# Designing a minibinder for an aspartate/glutamate racemase family protein

An arginine projects from a helix of the target, an aspartate/glutamate racemase family protein from Hyphomicrobiales, among a mix of charged and nonpolar side chains. A 63-residue minibinder starts out against this surface. All structures and outcomes here come from computational predictions of the interface, not from measurements.

Target sequence: MTISPRVNAGGPRTILVINPNTNAGLTDRIRGQLSGRNAPDTAIEVTNPEEGPHSIETPADRAIASSQVVALVEARPDRDAYVLACFDDVGVDEARRLVAAPVLSMAQAAIEAAVETGERFTIVTTVDGQVPAIEALLTKYGAGELSSVRACRVGVADAASRTAEAEELLNRQIVKAIRSDGSRTIVLGSGAYSGRADELGARYGVSFVDGLAAAVDRVTGRR

Starting binder: MRKPLSPAAEAKFREGYAIFKALVPGLTYERFVAYFGDDDDPDSEAPLDVTPEEIELYSRVLA

Mutations are always in the binder, and residues numbered above 63 belong to the target. Each variant is made from, and compared with, the best design so far.

## Variant 1: A46->S

Q: The binder's A46 sits in a loop and makes no steady target contact. What does serine do here?

A: Predicted affinity rises sharply, and S46 is carried forward. It forms a backbone hydrogen bond with the target's R179, although the binder's D39 loses its salt bridge to K176. Serine may favor a loop shape that suits the arginine.

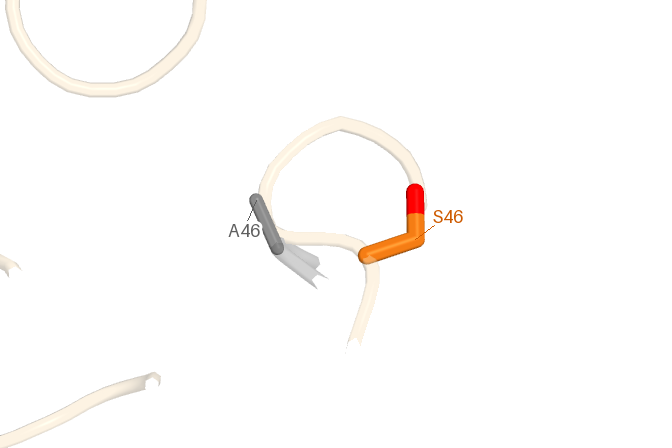
A46->S is shown with no target residue close enough to draw; in the close-ups, old side chains are gray, new ones orange and target residues blue. In every panel, a dashed line is a polar contact in that particular model; some don't hold up in repeat predictions, and the text doesn't count them.

## Variant 2: R31->P

Q: R31, in the binder's second helix, forms a salt bridge with the target's E168. What happens with proline?

A: The modelled interface deteriorates severely, and R31 stays. No reliable binding pose emerges. Proline removes the positive charge and tends to disrupt helices, and either effect could be responsible.

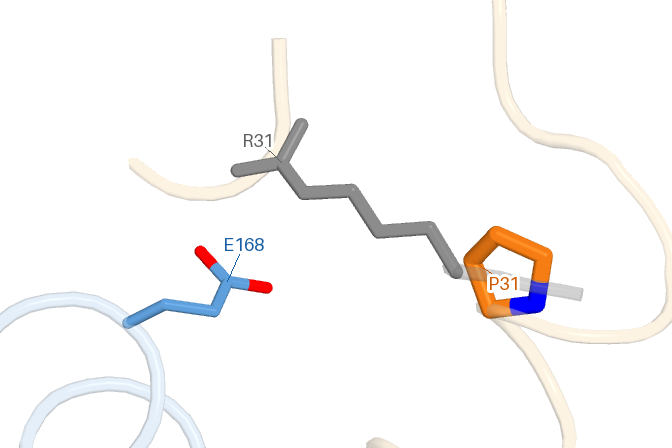
R31->P is shown with the target's E168.

## Variant 3: A34->Y + Y35->A + V50->M

Q: In the second helix, A34 rests against the target's R172, while Y35 hydrogen-bonds to E168 and lies against E168, N171, R172 and V175. Both make backbone hydrogen bonds with K176. In the loop, V50 only grazes R179. How does changing all three turn out?

A: Predicted affinity falls steeply, and the variant is dropped. The binder has no dependable placement. Removing the well-connected Y35 ring is a plausible cause, but the mutations are not tested separately.

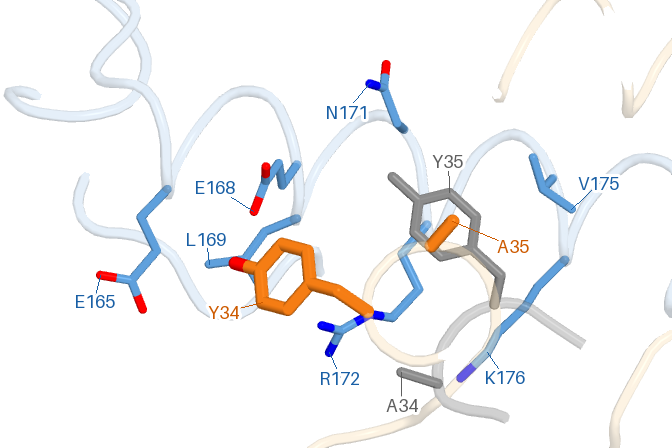
Y35->A + A34->Y is shown with target residues including E168, N171, R172, V175 and K176.

## Variant 4: Y35->N + F36->L + V61->I

Q: Next to Y35 and its contacts around E168, the binder's F36 covers the target's V175 and R179. V61, in the third helix, meets N171 and Y204. What follows from asparagine, leucine and isoleucine at these positions?

A: The modelled interface deteriorates greatly, so none is kept. The prediction settles on no convincing pose. Losing neighboring aromatic rings probably leaves V175 poorly covered, though V61->I may also contribute.

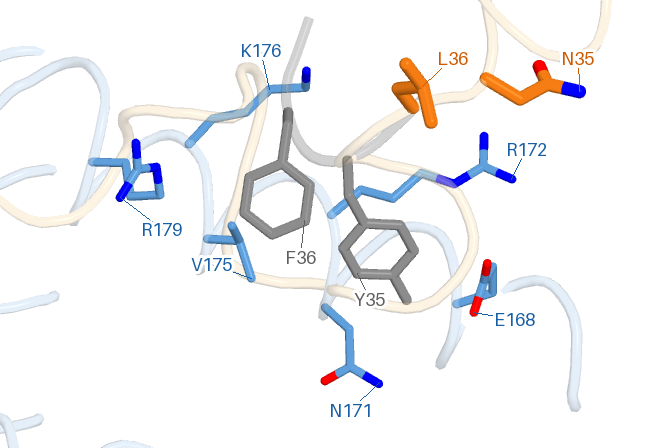
Y35->N + F36->L, laid onto the earlier design's pose, is shown with the target's E168, N171, R172, V175, K176 and R179.

## Variant 5: Y35->H

Q: Y35 spans the target helix from E168 to V175 and hydrogen-bonds to E168. What does histidine do in its place?

A: This single mutation brings a large fall in predicted affinity, and tyrosine stays. The binder's position becomes uncertain. Histidine is aromatic and can hydrogen-bond, but it is probably too short and polar to both reach E168 and cover V175.

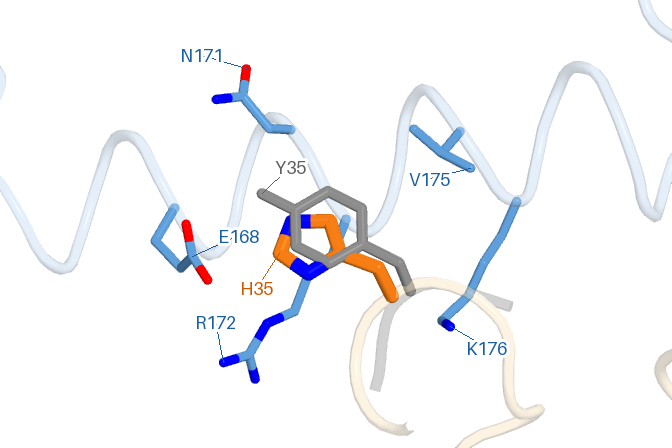
Y35->H is shown with the target's E168, N171, R172, V175 and K176.

## Variant 6: A34->Y + Y35->F + G37->E

Q: A34 touches the target's R172, Y35 hydrogen-bonds to E168, and both join loop residue G37 in backbone bonds with K176. How does the binder respond to tyrosine, phenylalanine and glutamate?

A: The modelled interface deteriorates markedly, and the variant is discarded. F35 retains the ring's packing but loses the bonds to E168 and K176. Y34 shifts its backbone bond to R172, while E37 keeps the one to K176. The binder's F36 and S46 lose their contacts with R179. The missing hydroxyl at position 35 may matter, but so may the bulk added on either side.

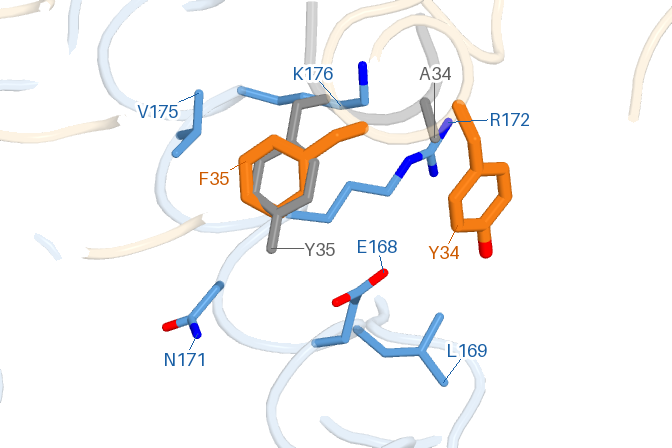
Y35->F + A34->Y is shown with the target's E168, L169, N171, R172, V175 and K176.

## Variant 7: R31->K + A34->W + F36->Y

Q: Along the second helix, R31 pairs with the target's E168, A34 contacts R172 and K176, and F36 covers V175 and R179. What do lysine, tryptophan and tyrosine bring?

A: Predicted affinity falls a long way, and none is retained. K31 preserves the salt bridge, and W34 spreads over E168, L169 and R172. The binder's G37 and D39 gain bonds to R172, and L57 reaches V175. However, Y36 leaves V175, Y35 stops packing against E168, S46 loses R179 and V61 loses N171. The larger side chains may shift the binder into a poorer fit despite the new contacts.

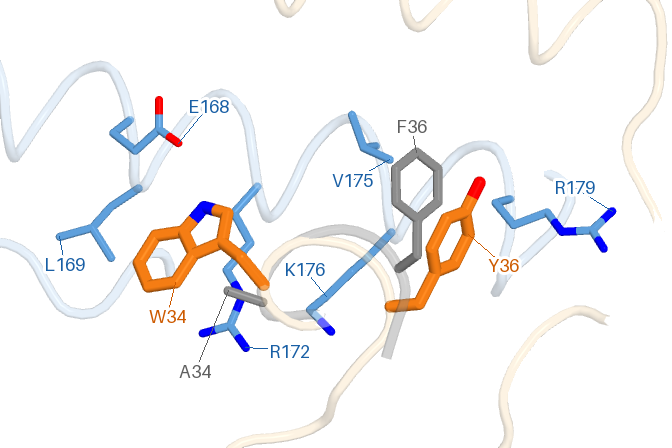
A34->W + F36->Y is shown with the target's E168, L169, R172, V175, K176 and R179.

## Variant 8: Y35->T + D38->I + V50->A

Q: Y35 lies across the target helix, while loop residues D38 and V50 just brush K176 and R179, respectively. What is the effect of threonine, isoleucine and alanine?

A: A major deterioration of the modelled interface follows, and the variant is set aside. No trustworthy pose is found. Threonine lacks tyrosine's reach and flat surface, which makes it the likeliest cause, though the loop mutations cannot be cleared.

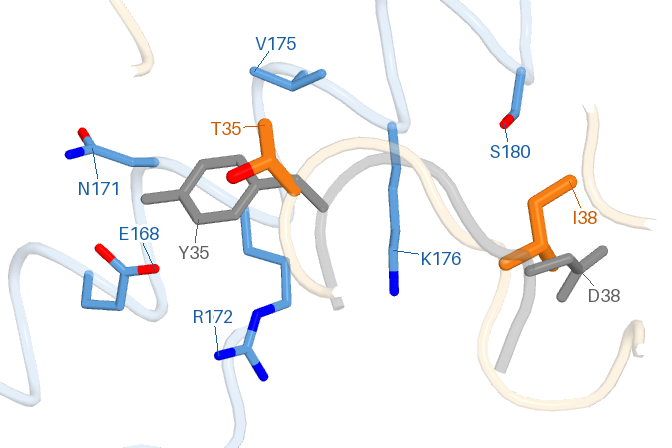
Y35->T + D38->I is shown with the target's E168, N171, R172, V175, K176 and S180.

## Variant 9: V50->F

Q: The binder's V50 makes only glancing contact with the target's R179. What happens with phenylalanine?

A: Predicted affinity rises, and F50 joins S46 in the best design so far. The ring packs against R179, while S46 loses its backbone bond to that residue. Arginine's long chain and flat charged tip suit an aromatic face, which probably outweighs the lost bond.

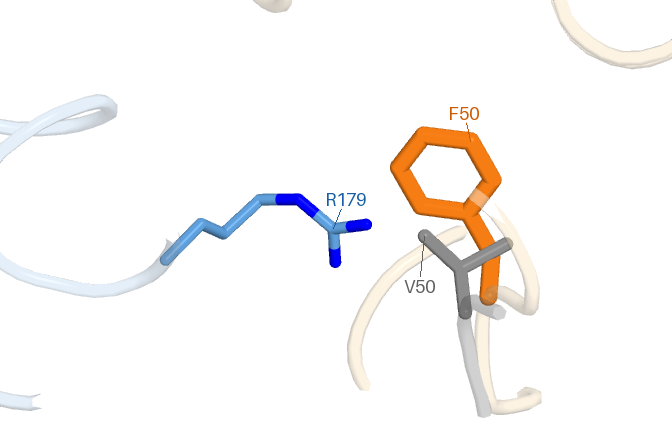
V50->F is shown with the target's R179.

## Variant 10: G16->T + A34->D + S59->A

Q: G16 in the first helix and S59 in the third have no lasting target contacts, while A34 touches R172 and makes a backbone bond with K176. How do threonine at 16, aspartate at 34 and alanine at 59 fare?

A: The modelled interface improves, and all three are carried forward. D34 keeps alanine's contacts, and T16 and A59 stay clear of the target. The binder's D39 gains a salt bridge to R150, P47 packs against R179, and D49 forms a backbone bond with R179. R31 loses packing against E168 but keeps its salt bridge. Aspartate may suit the positive surroundings, or the helix mutations may adjust the fold; none can be credited alone.

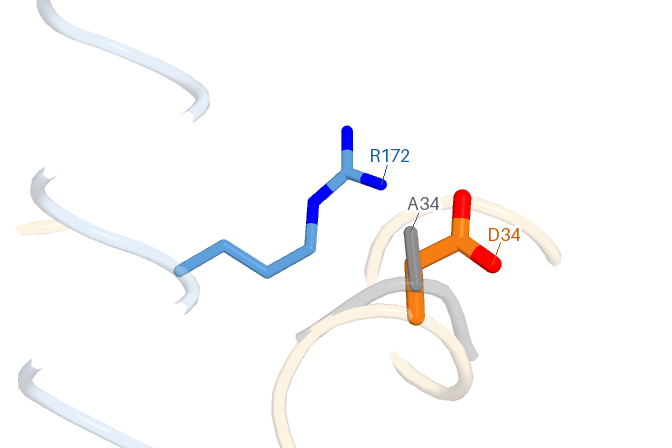
A34->D is shown with the target's R172.

## Variant 11: R31->E

Q: The binder's R31 is still paired with the target's E168. What does reversing its charge do?

A: Predicted affinity falls heavily, so arginine remains. E31 makes no steady contact, and farther away the binder's Y58 loses Y204 and V61 loses R203. Together with the proline result, this suggests that E168 needs a positive partner here.

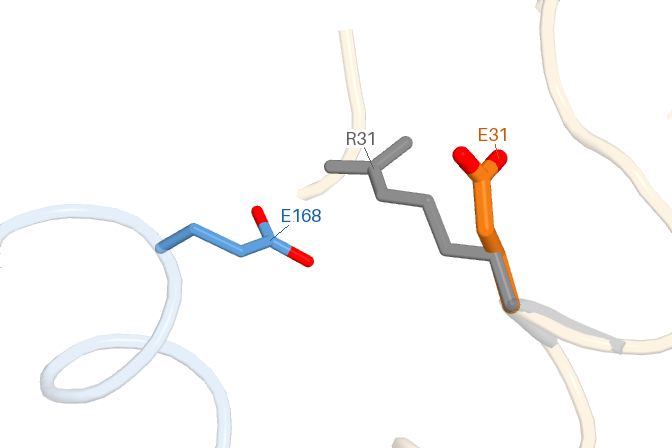
R31->E is shown with the target's E168.

## Variant 12: Y58->W

Q: Y58, in the third helix, sits against the target's V175, R179 and Y204. How does tryptophan compare?

A: The modelled interface deteriorates substantially, and Y58 is retained. W58 keeps those contacts and adds I178, while the binder's V61 loses R203. The larger ring may nudge the helix outward, but the contacts do not explain so large a loss.

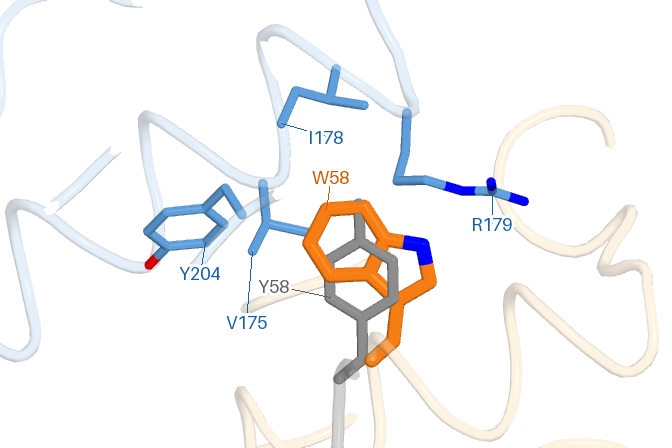
Y58->W is shown with the target's V175, I178, R179 and Y204.

## Variant 13: F50->R

Q: The binder's F50 rests on the target's R179. What happens when it becomes arginine?

A: There is a steep fall in predicted affinity, and F50 stays. R50 still touches R179 but brings like charges together. The binder's D39 loses its R150 salt bridge and its packing against K176, and P47 stops packing against R179. Repulsion probably unsettles the loop.

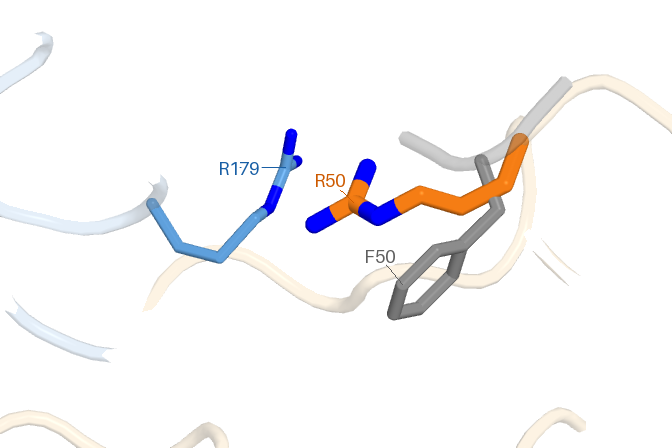
F50->R is shown with the target's R179.

## Variant 14: Y35->L

Q: Y35 hydrogen-bonds to the target's E168 and packs along E168, N171, R172 and V175. What does leucine make of this position?

A: The modelled interface deteriorates badly, and leucine is rejected. L35 touches only R172, and the binder's D34 loses its packing there. Neither leucine's nonpolar bulk nor histidine's small ring seems able to replace tyrosine's combination of length, flat surface and hydroxyl.

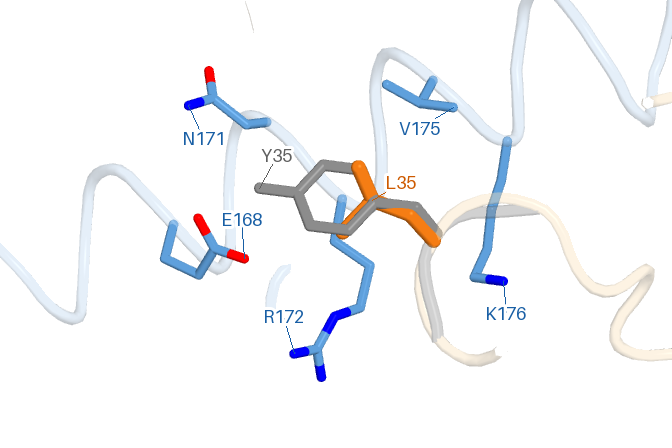
Y35->L is shown with the target's E168, N171, R172, V175 and K176.

## Variant 15: L48->E

Q: Loop residue L48 hardly contacts the target's R179. What comes of placing glutamate here?

A: Predicted affinity falls, and L48 is kept. E48 makes a backbone hydrogen bond with R179 but no salt bridge. The binder's P47 loses both its bond and its packing with R179, and D39 loses R150. The loop appears to rearrange, giving up more than it gains.

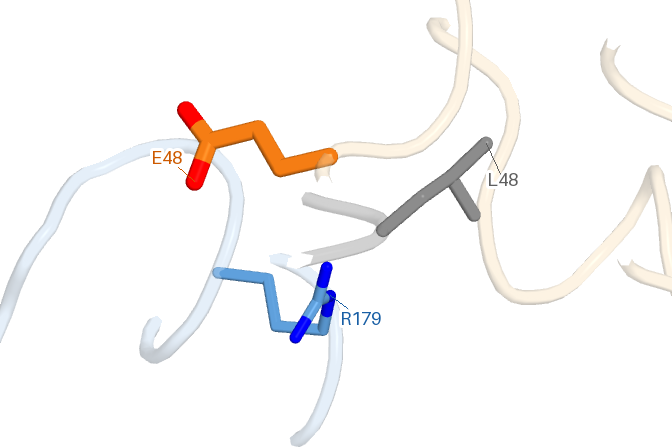
L48->E is shown with the target's R179.

## Variant 16: F50->Y

Q: F50 packs against the target's R179. What does adding a hydroxyl to its ring do?

A: The modelled interface deteriorates sharply, so phenylalanine remains. Y50 still lies against R179, but the binder's D39 loses its R150 salt bridge and its packing against K176, as with arginine at 50. A polar tip may disturb the loop, although the contacts do not show how.

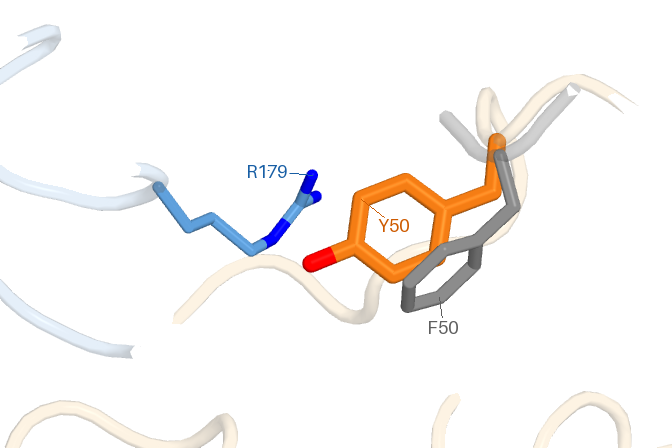
F50->Y is shown with the target's R179.

## The resulting design

Variant 10 is the best overall, carrying G16->T + A34->D + A46->S + V50->F + S59->A. Its interface is confidently modelled, and its predicted affinity is far above that of the start.

Final binder: MRKPLSPAAEAKFRETYAIFKALVPGLTYERFVDYFGDDDDPDSESPLDFTPEEIELYARVLA

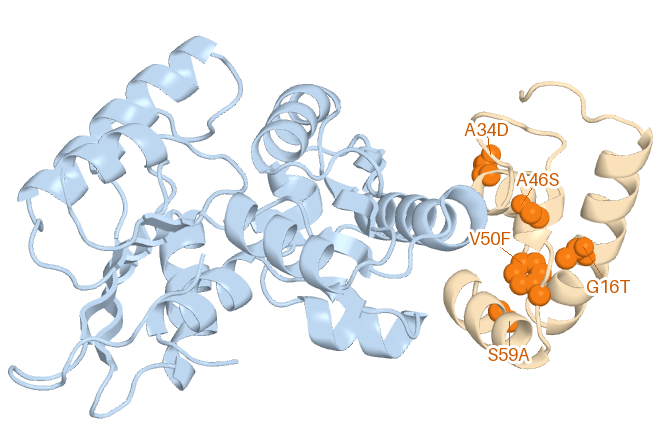
The final complex is shown with the target pale blue, the binder pale orange and side chains that differ from the start as orange spheres.

## What this target wants

The predictions favor a positive residue at binder position 31 facing the target's E168, and tyrosine at 35 bonding to E168 while covering N171, R172 and V175. Nonpolar packing continues through the binder's F36, L57, Y58 and V61, over the target's V175, R179, R203 and Y204.

Around the target's R179, the models favor a nonpolar ring, F50, alongside the binder's E54 salt bridge and backbone bonds from P47 and D49. Serine is preferred to alanine at 46, although its own bond does not persist. The binder's D39 pairs with R150 and K176, and D34 and G37 make backbone bonds with K176.

The predictions argue against replacing Y35, and against proline or glutamate at 31, glutamate at 48, arginine or tyrosine at 50, and tryptophan at 58. Large rings at 34 also fare poorly, though they appear only in combinations. An added contact is most promising when the surrounding fit survives it.